The target was a BLUF domain-containing protein from Alphaproteobacteria.

Target sequence: MNLVQLIYASRPFGFDHSALDSILAQSRRCNTRDGLTGALICRGDIYLQLLEGEADAIDATYARILRDDRHLEINRLSYEVATKRLFPTWAMRSDPARSWMWSQEDVANGAATRASPDHVLGIFRRLAAEPAERPRLTIV

Starting binder sequence: MRRLRRRLAREIRRRMNRIYEENNERARRKFRAIRFVERLIRESRGYSGGLRGGLRALLDYLEEDLREHVAEVKEELAALEEALEAVS

Structure prediction before any mutation:
């Protein structure tokens, strides 16, 4: 079994607050069904997302994301084999951006697009080491 | 040359942000209309087939209208992304 970690950035399009809640609920249902775990970092200018799981499930999920009309400027930042999940108890952990992440000006200047895979994985490793604002257990 | 490239990149990013901002609110309204019609269809269980057929046709129209709008925006942004890479 090959565990894969996919990291991508996107810009939500046409979302209001209620649409975001619905998308998160759907993502959590699909991830639970497909054996995926991960985290979403939300900020008004960028979504940064890590998904982890079996390679075929990750590939199928990413293909659906690419076709999703609610995501613009999708940019795959990393796709690597891993030995251990970062968010093993989370179908999708949702966190606001932290002060140690890219600033809004950095993103406007292309920081996310030019980031190395190791850099973006490091962002999620650091996030995983911090307590969640509100820990959640996925009901499976 | 470097100065010109940085100025061009900044202008391209500004245009991409304007395209996003100008179109995002319109798309939000289209999504809300779709969700509203979807709710009407769910609430119309047990009503006539004519009513439900009309609501389905309206939903199909709204979904295609949104799809066309998103595709146009995606295409315009993709072209600017290519231009941005070329000057970077």
């Amino acid at each position: 079994m090959n565990l894969v970690q996919l990291i991508y950035a996107s810009r939500p399009f046409g979302f209001d607050h209620s649409a975001l809640d619905s998308i998160l609920a759907q993502s959590r249902r699909c991830n639970t069904r497909d054996g995926l775990t991960g985290a979403l970092i939300c900020r008004g200018d960028i979504y940064l997302q890590l998904l982890e799981g079996e390679a075929d499930a990750i590939d199928a999920t990413y293909a659906r994301i690419l076709r999703d009309d609610r995501h613009l400027e999708i940019n795959r930042l990393s796709y690597e084999v891993a030995t251990k999940r970062l968010f093993p108890t989370w179908a999708m952990r949702s966190d606001p951006a932290r002060s140690w992440m890219w600033s809004q000006e950095d993103v406007a200047n292309g920081a996310a697009t030019r980031a190395s895979p190791d850099h973006v994985l490091g962002i999620f490793r650091r996030l995983a080491a911090e307590p969640a604002e509100r820990p959640r257990l996925t009901i499976v | 040359m470097r100065r010109l490239r940085r100025r061009l990149a900044r202008e391209i990013r500004r245009r991409m942000n304007r395209i996003y901002e100008e179109n995002n609110e319109r798309a939000r309204r289209k999504f809300r209309a779709i969700r509203f019609v979807e709710r009407l269809i769910r609430e119309s269980r047990g009503y006539s087939g004519g009513l439900r057929g009309g609501l389905r046709a309206l939903l199909d129209y709204l979904e295609e209208d949104l799809r066309e709008h998103v595709a146009e925006v995606k295409e315009e942004l993709a072209a600017l992304e290519e231009a941005l890479e070329a000057v970077s």

Nothing was measured experimentally: all structures and effects on binding were computational predictions.

The first candidate changed the binder's Ala27, in helix 1, to His and Val73, in helix 2, to Arg. Neither had known contacts, because the starting design could not be placed reliably on the target. The result was a predicted loss. The candidate could not be placed either, so no contact explained the difference, and the start remained the running best.

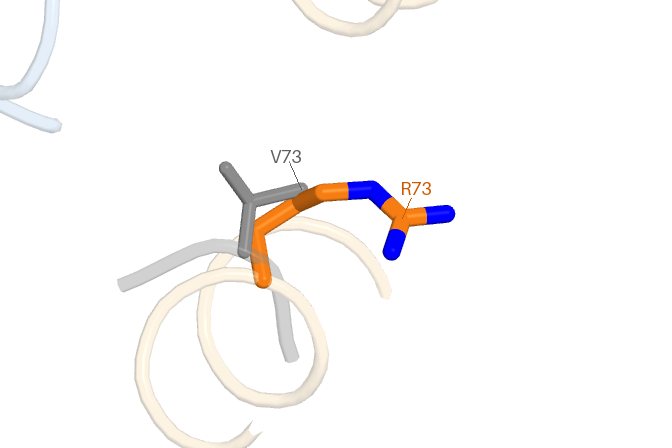
Val73 to Arg, with the old binder laid onto the new pose and no target residue close enough to draw; close-ups show old side chains in gray, new ones in orange and target residues in blue. Each close-up shows one of several predicted models, with close polar atoms joined by dashes; the text follows the consensus of the predictions, so the two can differ.

Again from the unplaced start, Ala27 to Val was combined with Phe31 to Ala, one turn along helix 1. This pair was predicted to stabilize the complex and became the running best. A defined pose emerged, with Val27 against the target's Phe13 and Gly14, while Ala31 made no lasting contact. Valine may have supplied a compact nonpolar surface for this loop, or removing phenylalanine may have made room.

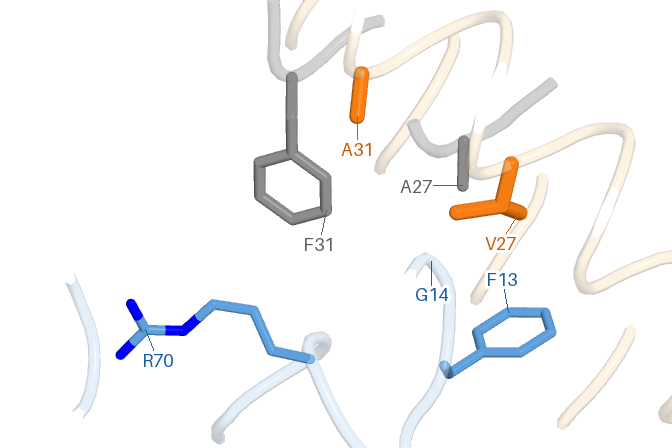
Ala27 to Val and Phe31 to Ala, with target Phe13, Gly14 and Arg70.

Arg35 to Lys and Leu77 to Ile came next. Arg35 had formed a salt bridge with target Asp16, while Leu77 had only grazed target Leu72 and Glu73. A large predicted loss followed, and the pose became uncertain. Lysine keeps the charge but lacks arginine's flat, multi-donor tip, which may have mattered at Asp16, although the branched isoleucine could also have disturbed helix 2.

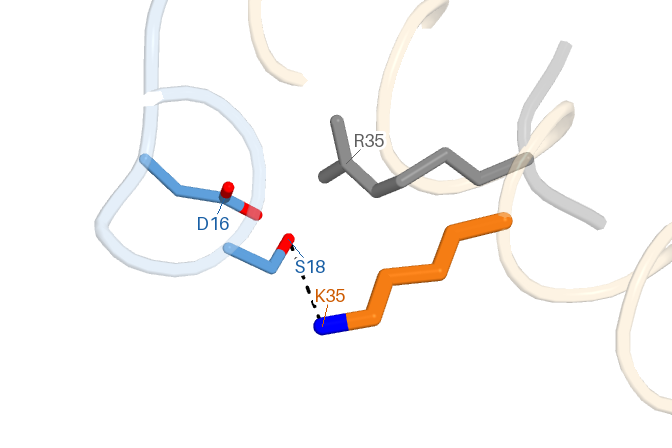
Arg35 to Lys, with target Asp16 and Ser18.

The next candidate carried Tyr20 to Trp and Ala31 to Arg. Tyr20 had rested on target Arg11, Pro12 and Phe13 and hydrogen-bonded to the Pro12 backbone; Ala31 had no regular partner. The pair gave a large predicted gain and was carried forward. Trp20 kept the hydrogen bond and lay against target Arg11, Gly44 and Asp45. Arg31 bonded to the backbones of target Phe13 and Asp69 and leaned on Arg70, while binder Leu77 settled against target Leu72. Both new side chains spanned two target loops, a plausible source of the gain, though their shares could not be separated.

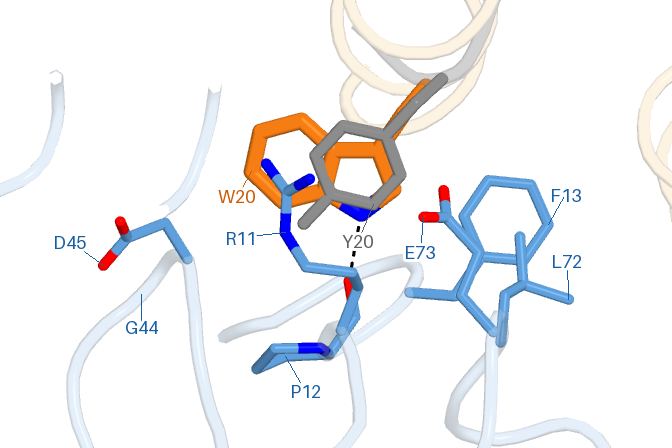
Tyr20 to Trp, with target Arg11, Pro12, Phe13, Gly44 and Asp45 among the residues shown.

Arg13 to Tyr was then paired with Val27 to Gln. Binder Arg13 had touched target Asn109, near the like charge of Arg114, and Val27 had covered target Phe13 and Gly14. These mutations were predicted to destabilize the complex greatly, and no reliable pose remained. A polar amide probably suited the phenyl ring less well than valine, and any relief of repulsion at position 13 did not compensate.

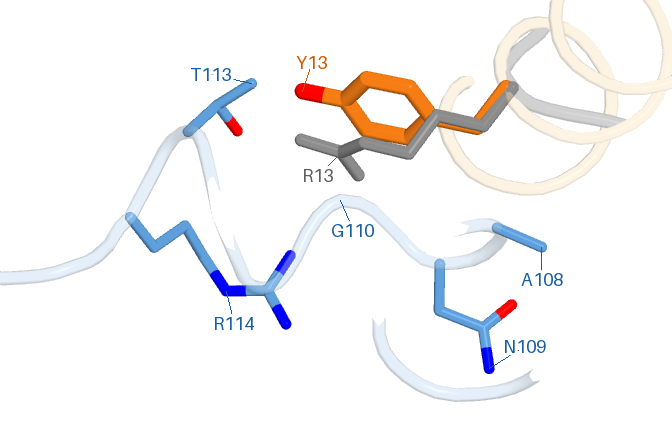
Arg13 to Tyr, laid onto the earlier design's pose, with target Ala108, Asn109 and Arg114 among the residues shown.

Arg31 to Lys and Arg35 to Tyr replaced two neighboring arginines. The first had bonded to the target backbone at Phe13 and Asp69, and the second had engaged target Asp16 and Ser18. The predicted loss was large. Lys31 merely brushed target Phe13 and Gly14, and Tyr35 did the same at Asp16 and Ser18. The missing hydrogen bonds and salt bridge were the likely cause; a positive charge at position 31 did not by itself preserve the contacts.

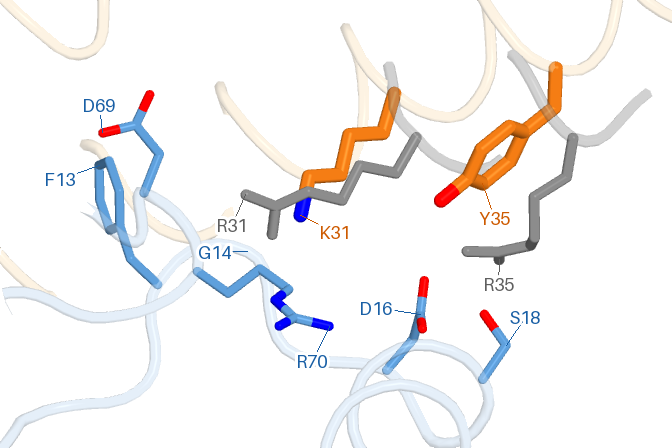
Arg31 to Lys and Arg35 to Tyr, with target Phe13, Gly14, Asp16, Ser18, Asp69 and Arg70.

Another candidate combined Arg28 to Gln with Arg31 to His. Arg28 had lain along target Gly14 and Asp16 and bonded to the Phe15 backbone, beside the loop-bridging Arg31. The prediction was essentially unchanged, and the running best stood. Gln28 kept the backbone bond, whereas His31 retained only the contact with target Arg70. Binder Arg32 gained a salt bridge to target Asp16 and Trp20 reached target Phe13, perhaps offsetting contacts lost here and at binder Asn17, Trp20 and Val70.

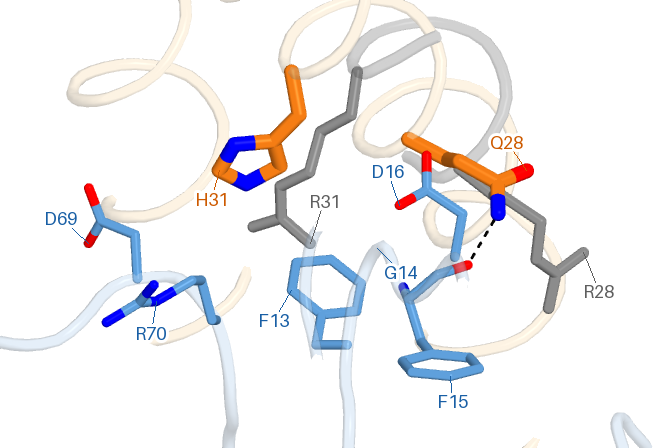
Arg28 to Gln and Arg31 to His, with target Phe13 to Asp16, Asp69 and Arg70.

Asn24 to Gln and Lys74 to Glu altered both helices. Asn24 had hydrogen-bonded to the backbone of target Gly14, while Lys74 had paired with target Asp69 and touched Leu72. The outcome was a large predicted loss, with no dependable pose. Glutamate would have faced a like charge at Asp69, and glutamine may have been too long for the close approach to Gly14.

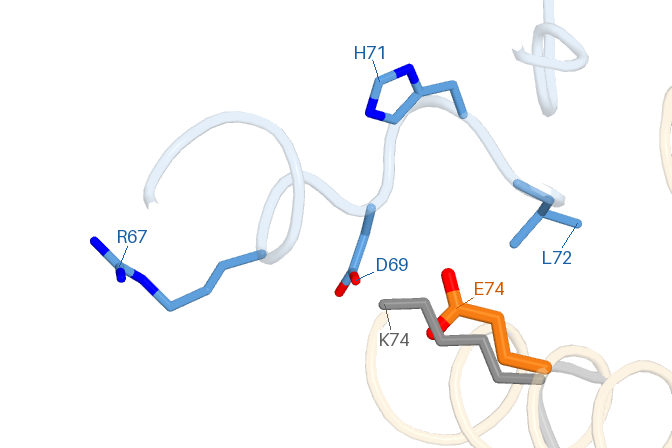
Lys74 to Glu, laid onto the earlier design's pose, with target Arg67, Asp69, His71 and Leu72.

Arg28 to Gly removed the side chain lying along target Gly14 to Asp16, and Leu77 to Gln replaced the one resting on target Leu72. Predicted stability stayed about level, so neither was adopted. Both new residues made only glancing contact, and binder Arg13 left target Asn109, but binder Arg32 again paired with target Asp16. Arg28 and Leu77 thus appeared dispensable, possibly because a neighbor could compensate.

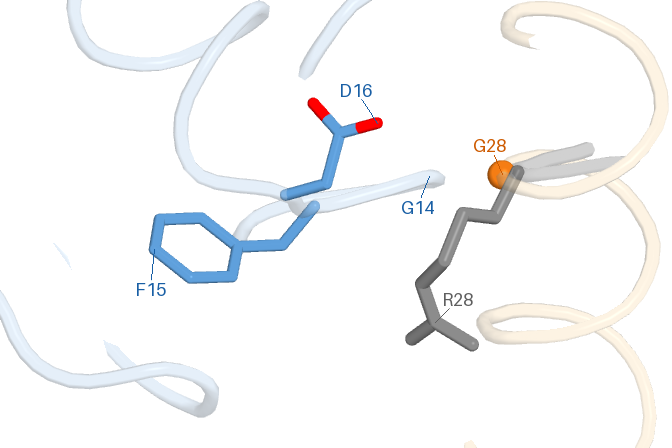
Arg28 to Gly, with target Gly14, Phe15 and Asp16.

In the following candidate, Arg13 to Leu accompanied Val73 to Met. The old residues had contacted target Asn109 and Phe13, respectively. This combination was predicted to destabilize the complex severely and left its arrangement unresolved. Methionine may have crowded the ring that valine fitted, or leucine may have been a poor match for the polar surroundings of Asn109.

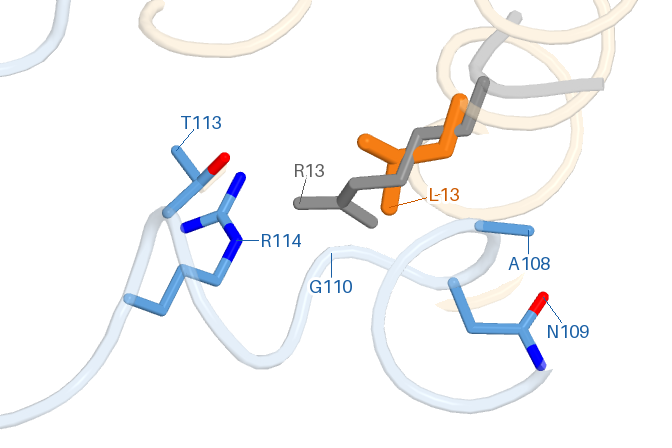
Arg13 to Leu, with target Ala108, Asn109, Gly110, Thr113 and Arg114.

Three mutations were then made in helix 1: Asn24 to Lys, Arg31 to Gln and Arg35 to Asp. The original residues had bonded to target Gly14, to Phe13 and Asp69, and to Asp16 and Ser18, respectively. A large predicted loss resulted, and the binder could no longer be positioned with confidence. Aspartate would be expected to repel Asp16, but with three polar anchors altered, no single cause could be assigned.

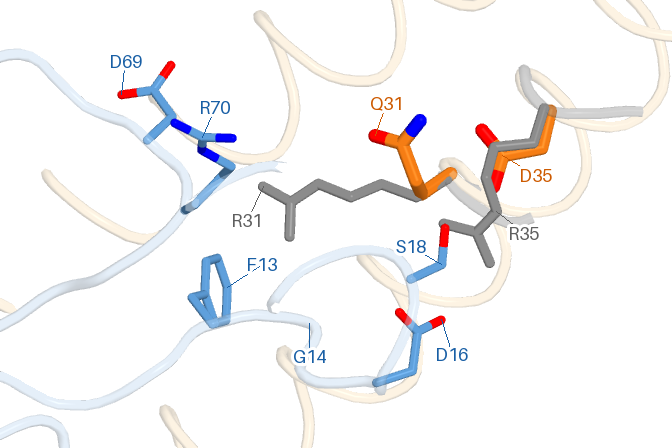
Arg31 to Gln and Arg35 to Asp, laid onto the earlier design's pose, with target Phe13, Asp16, Ser18 and Asp69 among the residues shown.

Trp20 to Arg was tried with Arg28 to Val. Trp20 had contacted target Arg11, Pro12, Gly44 and Asp45, and Arg28 the stretch from Gly14 to Asp16. The pair brought a predicted loss. Arg20 found a salt bridge with target Glu73 but sat against the like-charged Arg11, and Val28 touched only Gly14. Binder Asn17 also lost its bond to target Arg11. Since position 28 had tolerated even glycine, losing the aromatic ring seemed the likelier cause.

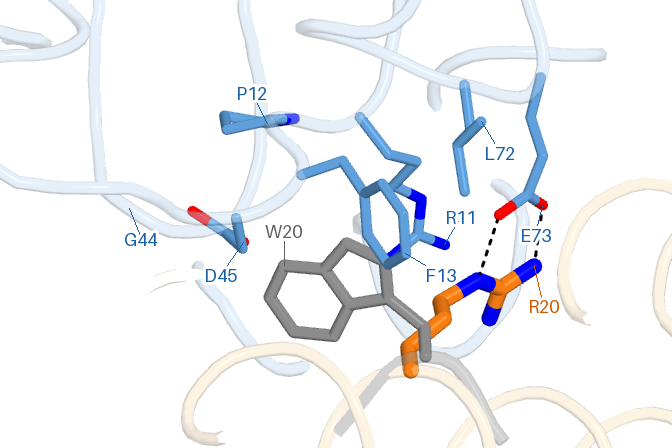
Trp20 to Arg, with target Arg11, Pro12, Gly44, Asp45 and Glu73 among the residues shown.

Arg28 to Tyr and Arg31 to Ala together replaced the side chains bonded to the target backbone at Phe15, Phe13 and Asp69. The complex was predicted to be much less stable, and its pose was undetermined. Alanine could not have bridged the loops, yet an earlier design had docked with Ala31, so the bulky tyrosine may have contributed.

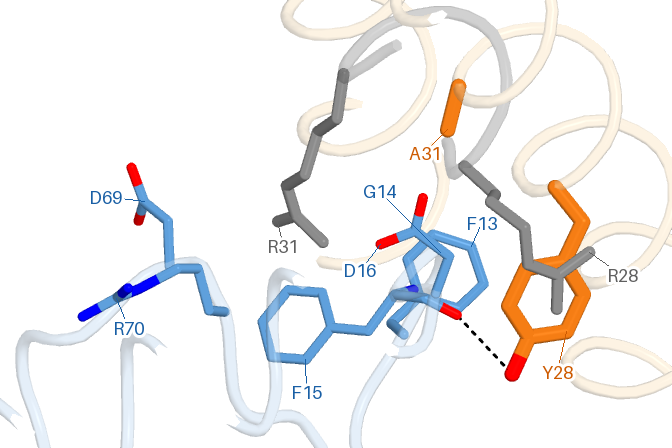
Arg28 to Tyr and Arg31 to Ala, with target Phe13 to Asp16, Asp69 and Arg70.

The same two arginines, with the same backbone partners, were next changed by Arg28 to Val and Arg31 to Met. Here too the predicted loss was large. Val28 lay against target Gly14 and Phe15, and Met31 against Gly14 alone. Neither side chain could donate a hydrogen bond, and Met31 had left target Arg70, which His31 had still touched. Nonpolar contact was apparently a poor substitute at this pair of positions.

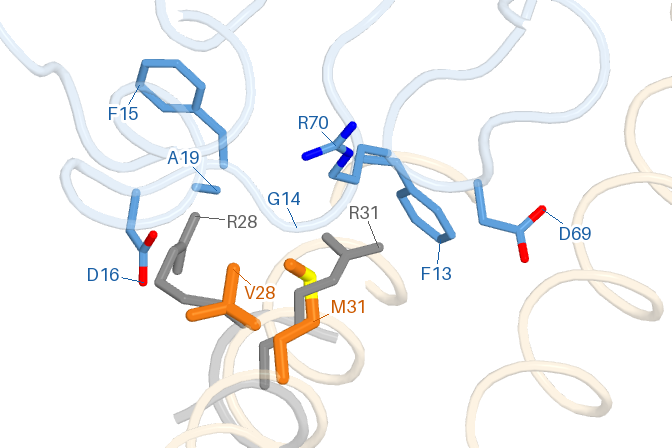
Arg31 to Met and Arg28 to Val, with target Phe13 to Asp16, Ala19, Asp69 and Arg70.

Arg13 to Thr and Asn24 to Ser shortened the residues contacting target Asn109 and the Gly14 backbone, respectively. They were predicted to destabilize the complex. Thr13 only skimmed target Ala108, whereas Ser24 kept the Gly14 bond and added contact with target Phe13. With the interactions at position 24 intact, the shorter reach of threonine was the more probable cost.

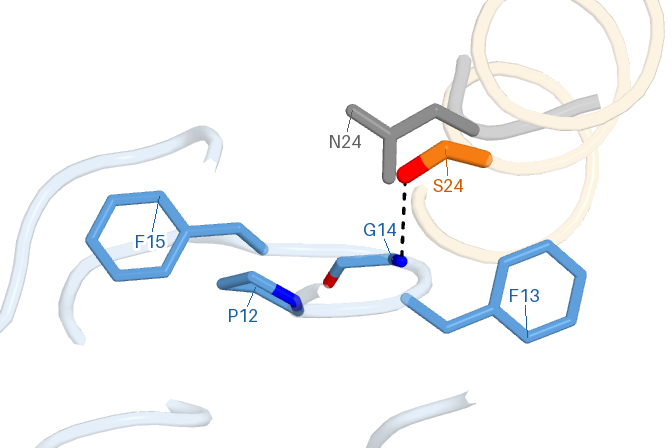
Asn24 to Ser, with target Pro12, Phe13, Gly14 and Phe15.

In helix 2, Lys74 to Arg was combined with Glu81 to Lys. Lys74 had contacted target Asp69 and Leu72, and Glu81 had sat near the like-charged target Glu73. There was no appreciable predicted change, and the running best was retained. Arg74 stayed on Leu72 but exchanged the salt bridge for backbone bonds to target Asp68 and His71, apparently an even trade. Lys81 scarcely reached target Asn75.

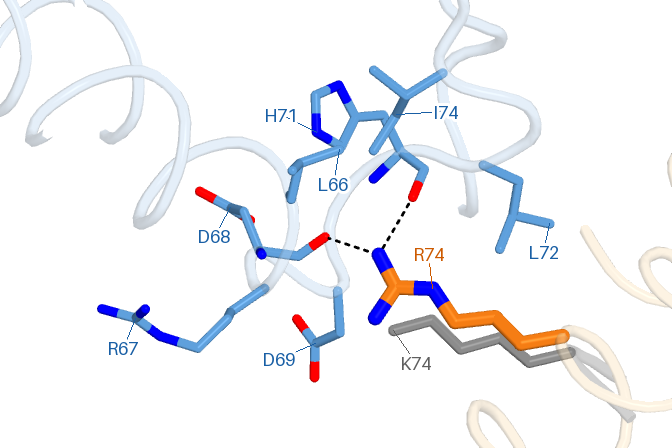
Lys74 to Arg, with target Asp68, Asp69, His71 and Leu72 among the residues shown.

Arg31 to Gln and Val70 to Ile changed two binder residues that had both contacted target Phe13 and Asp69, the first by hydrogen bonds and the second by nonpolar contact. The candidate showed a large predicted loss and had no trustworthy pose. Glutamine was probably unable to span the two loops, and the extra carbon of isoleucine may have crowded Phe13.

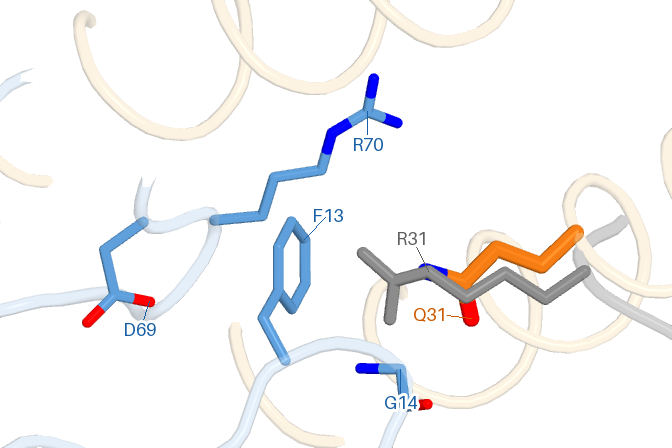
Arg31 to Gln, with target Phe13, Gly14, Asp69 and Arg70.

Glu22 to Tyr, Asn24 to Ser and Glu81 to Gln were introduced together. Glu22 had no consistent target partner, Asn24 had bonded to target Gly14, and Glu81 had been near target Glu73. The trio produced a predicted gain and became the running best. Ser24 again held Gly14 while touching target Phe13; Tyr22 and Gln81 made no persistent contacts. Arg28 lost its bond to target Phe15, and Leu77 left target Leu72. A closer fit at serine and removal of a repulsive charge may have helped, but no mutation was tested alone.

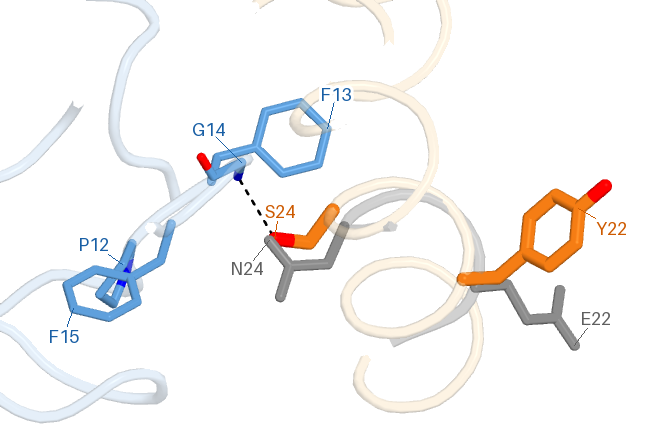
Asn24 to Ser and Glu22 to Tyr, with target Pro12, Phe13, Gly14 and Phe15.

On this background, Asn23 to Asp was paired with Lys74 to Arg. Asn23 had rested against target Phe13, and Lys74 against target Leu72. A predicted loss ruled out keeping them. Asp23 remained on Phe13 and Arg74 again bonded to the backbones of target Asp68 and His71, while Arg28 and Leu77 regained their lost contacts. The contacts alone did not explain the loss. Because Arg74 had appeared in a neutral pair, the cost of placing a carboxylate against a phenyl ring was the stronger suspect.

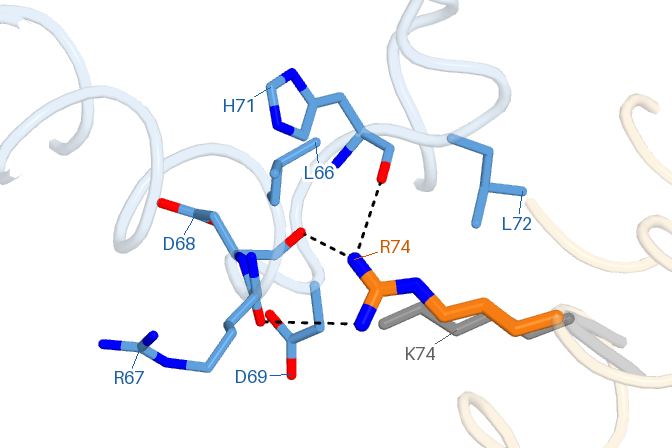
Lys74 to Arg, with target Asp68, Asp69, His71 and Leu72 among the residues shown.

The best design overall carried Tyr20 to Trp, Glu22 to Tyr, Asn24 to Ser, Ala27 to Val, Phe31 to Arg (by way of Ala) and Glu81 to Gln. It represented a large predicted gain over the start and had a confidently modelled interface.

Final binder sequence: MRRLRRRLAREIRRRMNRIWEYNSERVRRKRRAIRFVERLIRESRGYSGGLRGGLRALLDYLEEDLREHVAEVKEELAALQEALEAVS

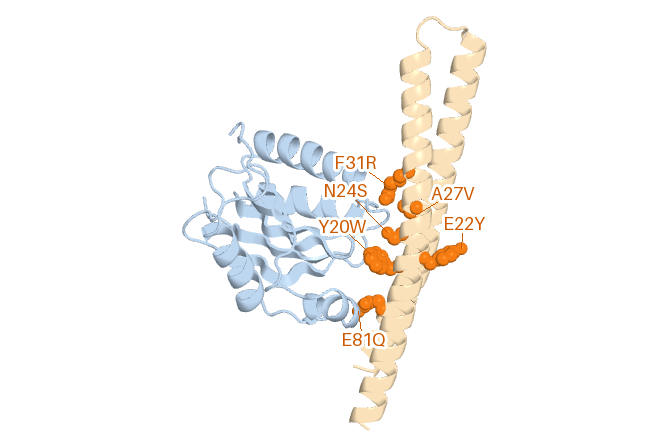
The final complex, with the target in pale blue, the binder in pale orange and side chains that differ from the start as orange spheres.

Although mutations were only ever tested in groups, the predictions favored a binder that enclosed target Phe13 with compact, uncharged side chains: Asn23, Ser24 and Val27 from helix 1, and Val70 and Val73 from helix 2. Serine also supplied a hydrogen bond to target Gly14. On one side of this cluster, they favored aromatic Trp20 against target Arg11, Pro12 and Asp45, with Asn17 and Arg13 reaching target Ala108 and Asn109. On the other, they favored long hydrogen-bond donors: Arg31 linking the target backbone at Phe13 and Asp69, and Arg35 engaging target Asp16 and Ser18. Lysine or arginine suited position 74, beside target Leu72, while positions 28, 77 and 81 allowed some variation.

The predictions argued against longer or charged residues around target Phe13, acidic residues at binder positions 35 and 74, and arginine in place of Trp20. Every candidate that replaced Arg13 or Arg35 gave a predicted loss, as did every one that replaced Arg31, except for histidine paired with Gln28.